# Nanobody replacements against a bacterial BLUF domain

The target is a bacterial protein containing a BLUF domain, a fold known for sensing blue light through a flavin.

Target sequence: MNPVTIIYASSAVTRMTDHQLADILRVSVKNNQRDNITGILVYKEGNFMQVLEGDEDMVGKTHAKILADPRHKGVITLIRKPIKNRVFNTWAMGFKNADKLSIDEKKHCSDFLDRPLTDDKYVKDPSIAIRLLLTFNNSIR

Starting nanobody: QVQLVESGGGLVQAGGSLRLSCAASGSIEGAYLAGWYRQAPGKQRELVAAINSFGYIVYADSVKGRFTLSRDNAKNTVYLQMNSLKPEDTAVYYCNVKSSREYWGQGTQVTVSS

In silico complex, binder last:
């Protein structure tokens, strides 16, 4: 087993309803539990950012399946690297809708609310994407 | 200006084989995914097989073990070897390449008779 982390951003083809997001999450949790993959998914204003961690082969195949999903486009891989220990290991797929933050959450997440999840800053400095994902990971109950 | 040209479709008996090819007419630099989708009458277009830029391949469960995807980067061509074909594989097969732009072929009909 060679653990890896993959972080990517993408755009939904159409804005997502709560029902559509719940369906995505339900399927993702089921598949990730089967494949021993963990991570979180963040949605904001029609854009996704996701981290997946697990065995290199399983994560790579899951990533290819995600890339093929017609519900999003414009996928940009921000990070793909081997890891010793998982960081995002609490859920098979944790979820945060950043369009529906409480007032307190908005204060803690303010650094990430001004720009789309697909903003060029995450390409230029992927550590910002890690910080975003850690912040939202800690806010998932 | 970039076009995807599919070939290799046709009529085949159940249990038979076909090899689909998809050649790009121009550069597809920056592609992060290449593969095949299919659409049967009255159904939604579904993924058949795709390869990402890291070389990982995904197959639909319905074709695992029977279909093999391959890519020749020098020729800008993606192949789908389809073995042990079943009537339920009957569909229009579309080549798809995803990059900053998304490209689709016009489709090639595959018909599997019983």
């Amino acid at each position: 087993m060679n653990p890896v982390t993959i972080i990517y951003a993408s755009s939904a083809v159409t804005r997502m309803t709560d029902h559509q997001l719940a369906d995505i999450l339900r399927v993702s949790v089921k598949n990730n539990q089967r494949d021993n993959i963990t991570g979180i998914l963040v949605y904001k204003e029609g854009n996704f950012m996701q981290v997946l961690e697990g065995d290199e082969d399983m994560v790579g195949k899951t990533h290819a399946k995600i890339l093929a999903d017609p519900r999003h486009k414009g996928v940009i891989t921000l990070i793909r690297k081997p890891i010793k220990n998982r960081v995002f290991n609490t859920w098979a797929m944790g979820f945060k809708n950043a369009d529906k933050l409480s007032i307190d959450e908005k204060k803690h997440c303010s650094d990430f609310l001004d720009r789309p999840l697909t903003d060029d800053k995450y390409v230029k400095d992927p550590s910002i994407a890690i910080r975003l994902l850690l912040t939202f990971n800690n806010s998932i109950r | 200006q970039v076009q995807l040209v599919e070939s290799g479709g046709g009529l085949v008996q159940a249990g038979g084989s076909l090899r689909l090819s998809c050649a790009a007419s121009g550069s597809i630099e920056g592609a992060y995914l290449a593969g095949w989708y299919r659409q049967a009458p009255g159904k939604q277009r579904e993924l058949v097989a795709a390869i990402n830029s890291f070389g990982y391949i995904v197959y639909a469960d319905s074709v695992k073990g029977r279909f093999t995807l391959s890519r020749d980067n020098a020729k800008n061509t993606v192949y789908l070897q389809m073995n042990s074909l079943k009537p339920e594989d009957t569909a229009v097969y579309y080549c798809n390449v995803k990059s900053s732009r998304e490209y689709w072929g016009q489709g090639t009909q595959v018909t599997v008779s019983s």

The site spans a target helix from about Glu56 to Ala68, the loop after it, and a strand running from Lys73 toward Arg80. Numbering is sequential along each chain and follows no antibody scheme. All structures and binding outcomes here are computer predictions, not measurements.

Each step makes replacements in the baseline, the best nanobody so far.

## Val58Ile and Lys98Tyr

Should Val58Ile with Lys98Tyr be avoided?

Result: Yes, predicted binding drops sharply. In the baseline, Val58 in CDR2 rests against target Ala64 and Lys65, while Lys98 in CDR3 grazes target Leu67 and Ala68. Both replacements add bulk beside the helix and may crowd it, but the variant has no reliable pose to confirm this.

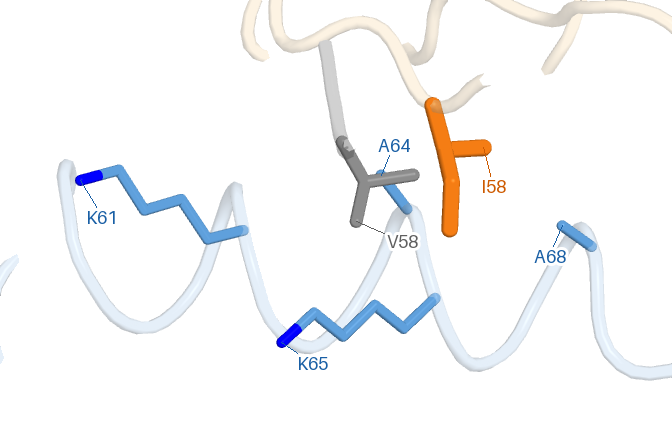
Val58Ile near target Ala64 and Lys65, with the old side chain gray, the new one orange and target residues blue. Throughout, dashed lines are the polar contacts of just the one model drawn; the text counts only contacts that most of the models share.

## Tyr32Phe and Tyr56Trp

Would Tyr32Phe with Tyr56Trp bind more tightly or more loosely than the baseline?

Result: More loosely, by prediction. Tyr32 in CDR1 hydrogen-bonds to the target backbone at Gly74 and Val75, and Tyr56 in CDR2 to target Glu56 and Arg80. Both hydroxyls are removed, which may cost those bonds, though the variant's placement is uncertain.

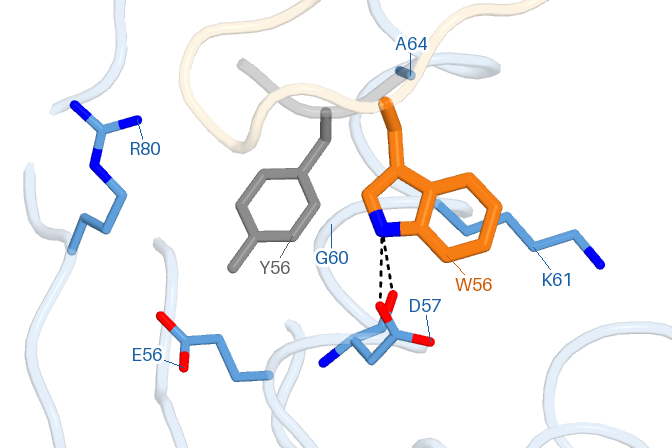
Tyr56Trp near target Glu56, Gly60 and Arg80.

## Asn52Tyr

Does the Asn52Tyr variant bind more tightly than the baseline?

Result: No, it is predicted to bind far less tightly. Asn52 in CDR2 sits against target Ala64. No dependable pose emerges, but a tyrosine ring is probably too large for a spot so close to the helix.

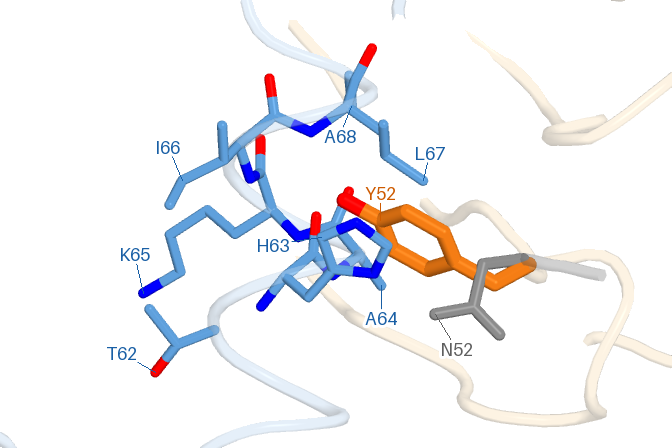
Asn52Tyr, overlaid on the earlier design's pose, near target His63, Ala64 and Leu67.

## Phe54Gly, Tyr56Asn and Ile57Tyr

Should Phe54Gly, Tyr56Asn and Ile57Tyr together be avoided?

Result: Yes, computed binding falls steeply, and the pose becomes uncertain. In CDR2, Phe54 lies against target His63, Thr77 and Arg80, Tyr56 covers target Gly60, and Ile57 only brushes target Lys61. Losing two contacting rings plausibly removes more than a new ring at the margin can restore.

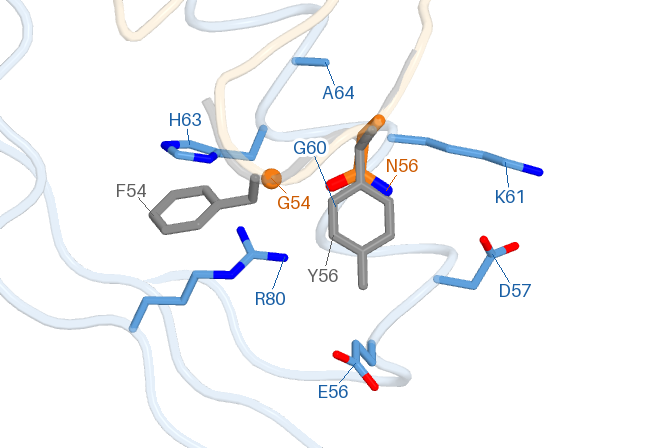
Tyr56Asn and Phe54Gly near target Gly60, His63 and Arg80.

## Leu33His and Lys98Met

Would Leu33His with Lys98Met tighten or loosen binding?

Result: It loosens predicted binding greatly. Leu33 in CDR1 meets target Leu67 and Ala68, a nonpolar patch that may suit histidine poorly. Methionine also removes the charge of nearby Lys98. With no trustworthy pose, either could be responsible.

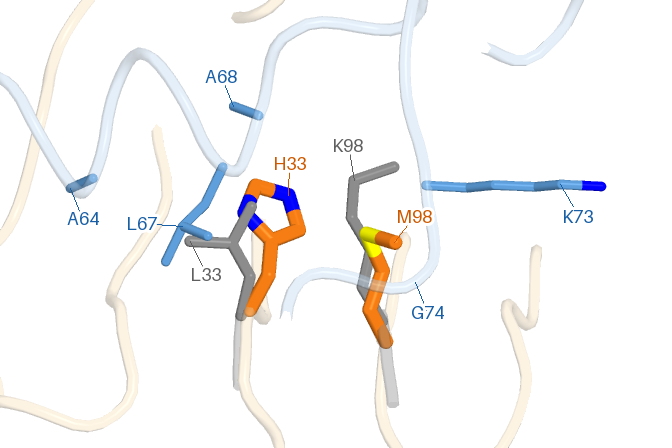
Leu33His and Lys98Met, overlaid on the earlier design's pose, near target Leu67 and Ala68.

## Tyr32Glu

Does the Tyr32Glu variant bind more tightly than the baseline?

Result: Yes, far more tightly in the prediction, and it becomes the baseline. Tyrosine touches target Leu67 and Val75. Glutamate instead lies along target Val75, Ile76 and Thr77, hydrogen-bonding to both the backbone and side chain of Thr77.

Elsewhere, binder Lys98 gains hydrogen bonds to the target backbone at Leu67 and Asp69, and binder Phe54 reaches target Ile6. The slimmer side chain, a good hydrogen-bond acceptor, seems to let the whole nanobody settle better.

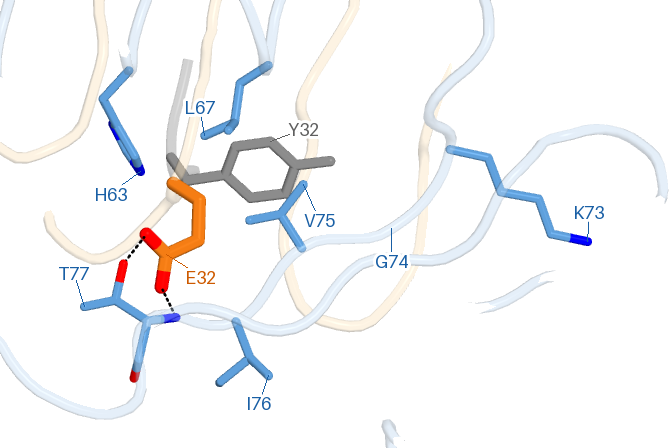
Tyr32Glu near target Val75, Ile76 and Thr77.

## Phe54His, Tyr56Trp and Val58Asp

Should the combination of Phe54His, Tyr56Trp and Val58Asp be avoided?

Result: Yes, modelled binding drops heavily, leaving no reliable pose. Phe54 contacts target Ile6, His63 and Arg80, Tyr56 now hydrogen-bonds to target Asp57, and Val58 rests on target Ala64 and Lys65. Making two nonpolar contacts polar while enlarging the ring between them may spoil CDR2's fit.

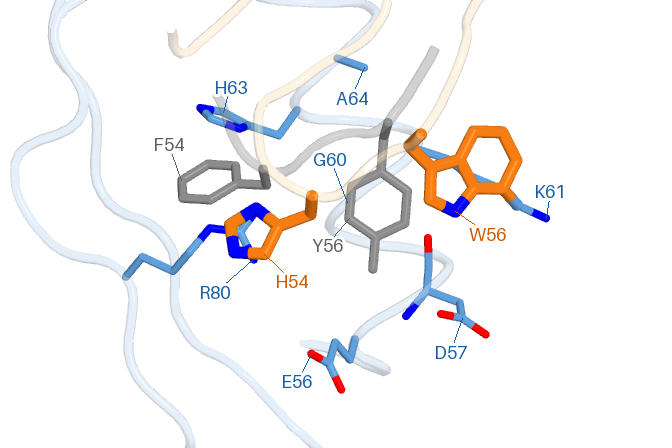
Tyr56Trp and Phe54His near target Asp57, Gly60, His63 and Arg80.

## Phe54Glu

Would Phe54Glu bind more tightly or more loosely than the baseline?

Result: Much more loosely, as computed. Glutamate forms a salt bridge with target Arg80 but gives up the ring's contacts with target Ile6 and His63. Binder Asn52 also loses a hydrogen bond to that histidine. The charge pair apparently cannot make up for the aromatic packing.

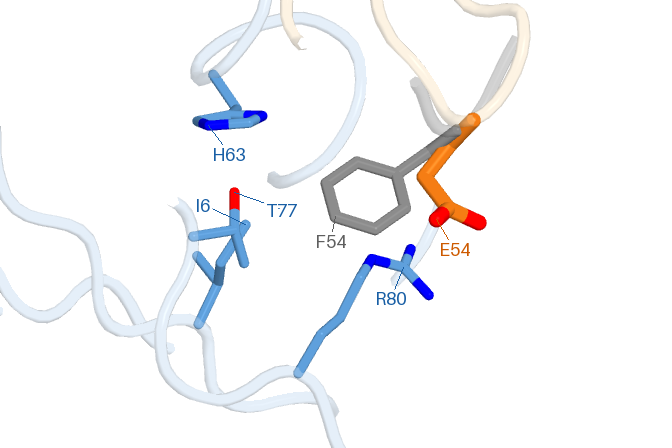
Phe54Glu near target Ile6, His63 and Arg80.

## Ser99Phe, Ser100Ala and Glu102Phe

Does the variant with Ser99Phe, Ser100Ala and Glu102Phe bind more tightly than the baseline?

Result: No, predicted binding is much weaker. CDR3 positions 99 and 100 keep their main-chain hydrogen bonds with target Val75. Position 102 still touches target Lys73 but loses its main-chain bond there, and binder Lys98 loses its bond to target Asp69. The rings may disturb the loop's alignment with the strand.

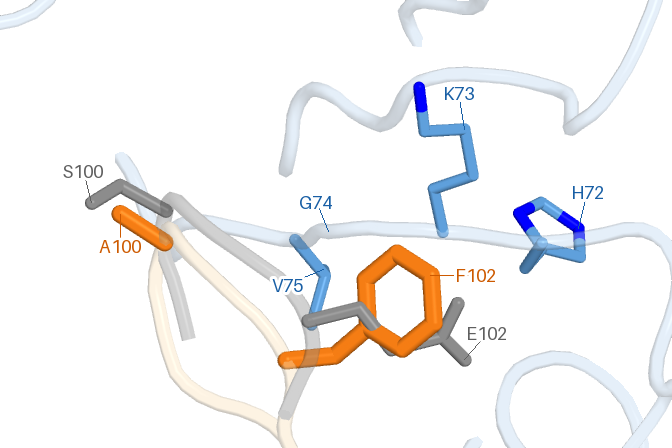
Glu102Phe and Ser100Ala near target Lys73 and Val75.

## Ser100Arg and Glu102Ser

Should Ser100Arg with Glu102Ser be avoided?

Result: No, the pair boosts predicted binding, and both carry forward. Arg100 keeps the main-chain bond with target Val75, while its long side chain lies on target Ile76 and forms a salt bridge with target Asp120. Ser102 preserves the contacts with target Lys73. Arginine's reach is a plausible explanation, though it is not tested alone.

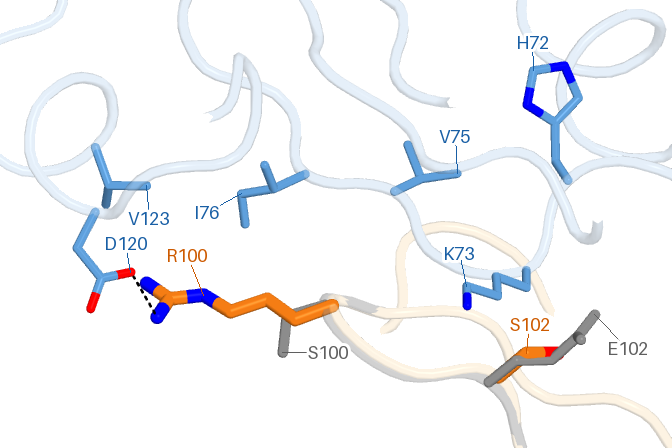
Ser100Arg and Glu102Ser near target Lys73, Ile76 and Asp120.

## Ser99Asn

Would Ser99Asn tighten or loosen binding?

Result: Neither; it is predicted to bind about as well, and Ser99 stays. Both residues bond to target Val75 through the main chain, which probably explains why this modest side-chain change matters little.

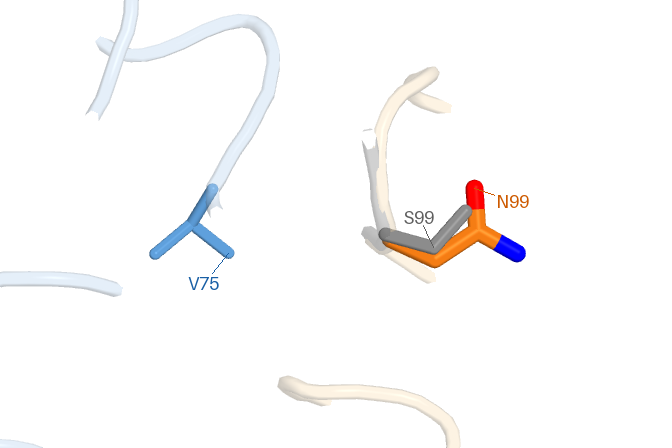
Ser99Asn beside target Val75.

## Lys98Arg, Ser99Arg and Arg100Val

Does the variant with Lys98Arg, Ser99Arg and Arg100Val bind more tightly than the baseline?

Result: No, less tightly in the model. Arg98 keeps lysine's bonds to the target backbone at Leu67, Asp69 and His72, and Arg99 keeps the bond with target Val75. Val100 still touches target Ile76 but loses the Val75 bond and the Asp120 salt bridge.

Binder Leu33 and Ser102 also lose contacts, with target Ala68 and Lys73 respectively. These losses appear to outweigh new CDR2 contacts with target Gly60 and Arg80.

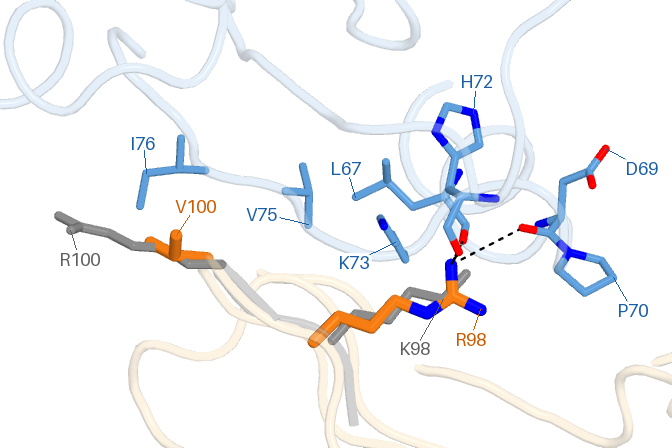
Lys98Arg and Arg100Val near target Leu67, Asp69, His72 and Ile76.

## Glu32Tyr and Tyr56Lys

Should Glu32Tyr with Tyr56Lys be avoided?

Result: Yes, expected binding drops sharply, with no dependable pose. Restoring Tyr32 removes the glutamate that bonds to target Thr77, undoing an earlier predicted gain. Lysine also replaces the ring lying on target Asp57, Gly60 and Lys61, which may add to the loss.

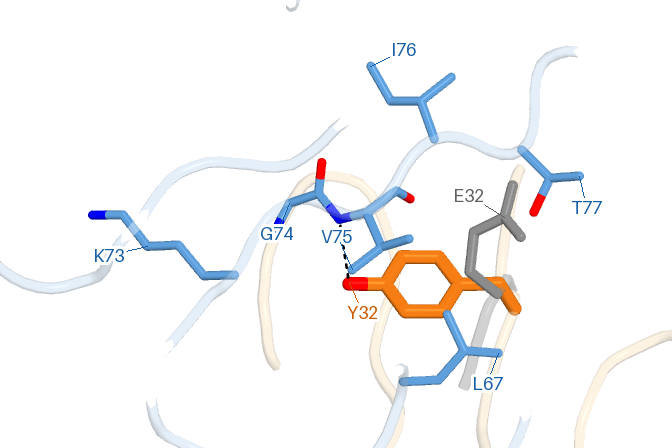
Glu32Tyr near target Val75, Ile76 and Thr77.

## Glu32Ser and Ser102Ala

Would Glu32Ser with Ser102Ala bind more tightly or more loosely than the baseline?

Result: More loosely, according to the prediction. Ser32 hydrogen-bonds to the backbone of target Val75 but seems too short to reach Ile76 and Thr77 as glutamate does. Ala102 touches target Lys73 without the main-chain bond. Either loss could weaken the hold on the strand.

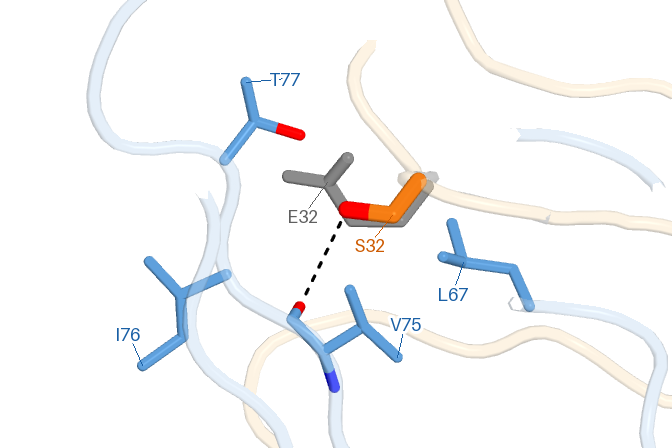
Glu32Ser near target Val75, Ile76 and Thr77.

## Asn52Thr, Ser53Lys and Arg101Thr

Does the variant with Asn52Thr, Ser53Lys and Arg101Thr bind more tightly than the baseline?

Result: Yes, predicted binding is tighter, and all three enter the baseline. Thr52 stays against target Ala64 but lacks asparagine's bonds to target Gly60 and His63. Lys53 grazes target Thr77, where serine has no steady contact. Thr101 brushes target Gly74 as well as Lys73, which arginine also skims.

Binder Tyr56 trades its bond to target Asp57 for one to the backbone of target Glu56, and binder Ser102 gains another to target Lys73. These small shifts do not clearly explain the gain.

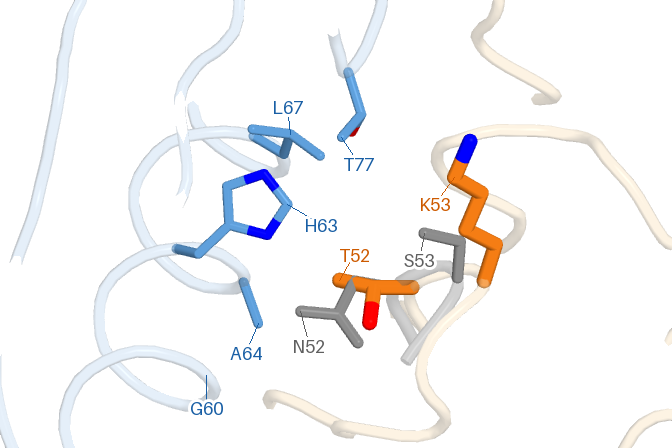
Asn52Thr and Ser53Lys near target His63, Ala64 and Thr77.

## Leu33Lys and Tyr56Leu

Should Leu33Lys with Tyr56Leu be avoided?

Result: Yes, computed binding falls a long way. Lysine brings a charge to the nonpolar patch at target Leu67 and Ala68, and leucine has no hydroxyl to bond with target Glu56. Both are plausible causes, but the pose is too uncertain to tell.

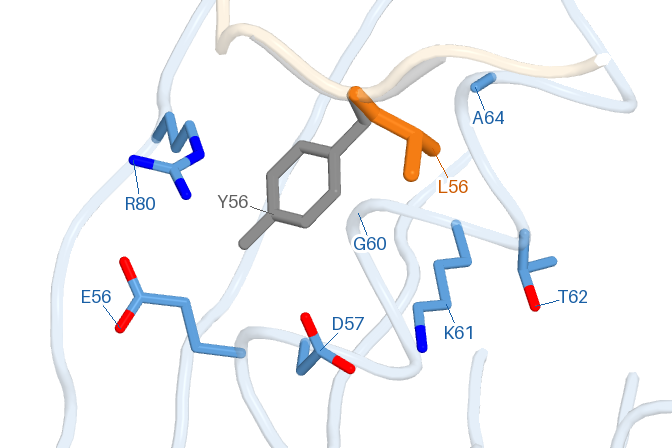
Tyr56Leu, overlaid on the earlier design's pose, near target Glu56, Asp57 and Gly60.

## Thr101Leu

Would Thr101Leu tighten or loosen binding?

Result: Neither; predicted binding is about the same, so Thr101 stays. Leucine only skims target Lys73 and no longer touches Gly74, while binder Ser102 loses its extra bond to Lys73. Position 101 seems peripheral enough to accept either residue.

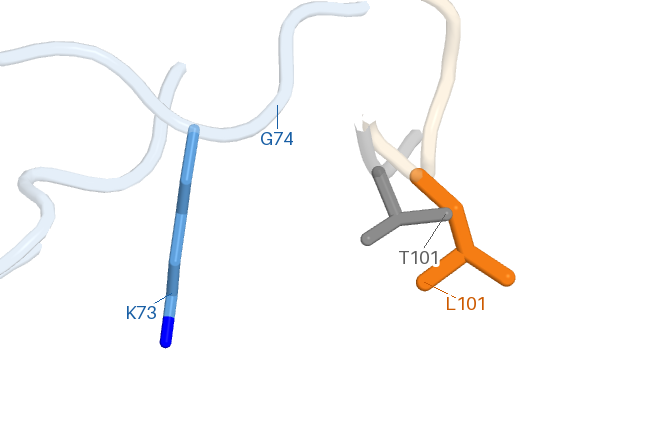
Thr101Leu near target Lys73 and Gly74.

## What the target wants from a binder

The best design carries Tyr32Glu, Asn52Thr, Ser53Lys, Ser100Arg, Arg101Thr and Glu102Ser. It has a confidently modelled interface and is predicted to bind far better than the starting nanobody.

Final nanobody: QVQLVESGGGLVQAGGSLRLSCAASGSIEGAELAGWYRQAPGKQRELVAAITKFGYIVYADSVKGRFTLSRDNAKNTVYLQMNSLKPEDTAVYYCNVKSRTSYWGQGTQVTVSS

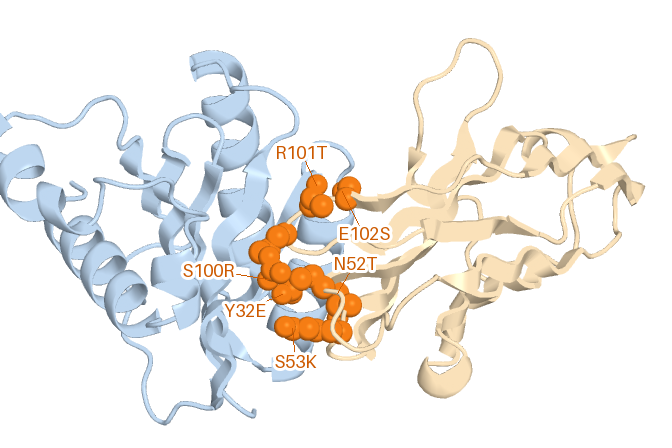
The final complex, with the target pale blue, the binder pale orange and side chains that differ from the start as orange spheres.

Along the target strand, the predictions favor hydrogen bonding. Binder Glu32, reaching target Thr77, has the clearest support. Ser99 and Ser102 pair with the target backbone at Val75 and Lys73, and Lys98 bonds to backbone around the preceding loop. Arg100 lies on target Ile76, though its Asp120 salt bridge is absent from the final model.

Along the helix, they favor close packing: binder Leu33, Thr52 and Val58 against target Ala64 to Ala68, supported by framework Tyr37 and Leu47. Binder Phe54 supplies a nonpolar ring near target Ile6, His63 and Arg80, and binder Tyr56 a hydrogen-bonding ring over target Gly60.

The predictions argue against a bulky ring at binder position 52 and against trading Phe54 for an acid. Polar residues at 33, replacements of Tyr56, and rings at 99 and 102 also fare poorly, though only tested in combination. Modest changes at 99 and 101 appear to be tolerated.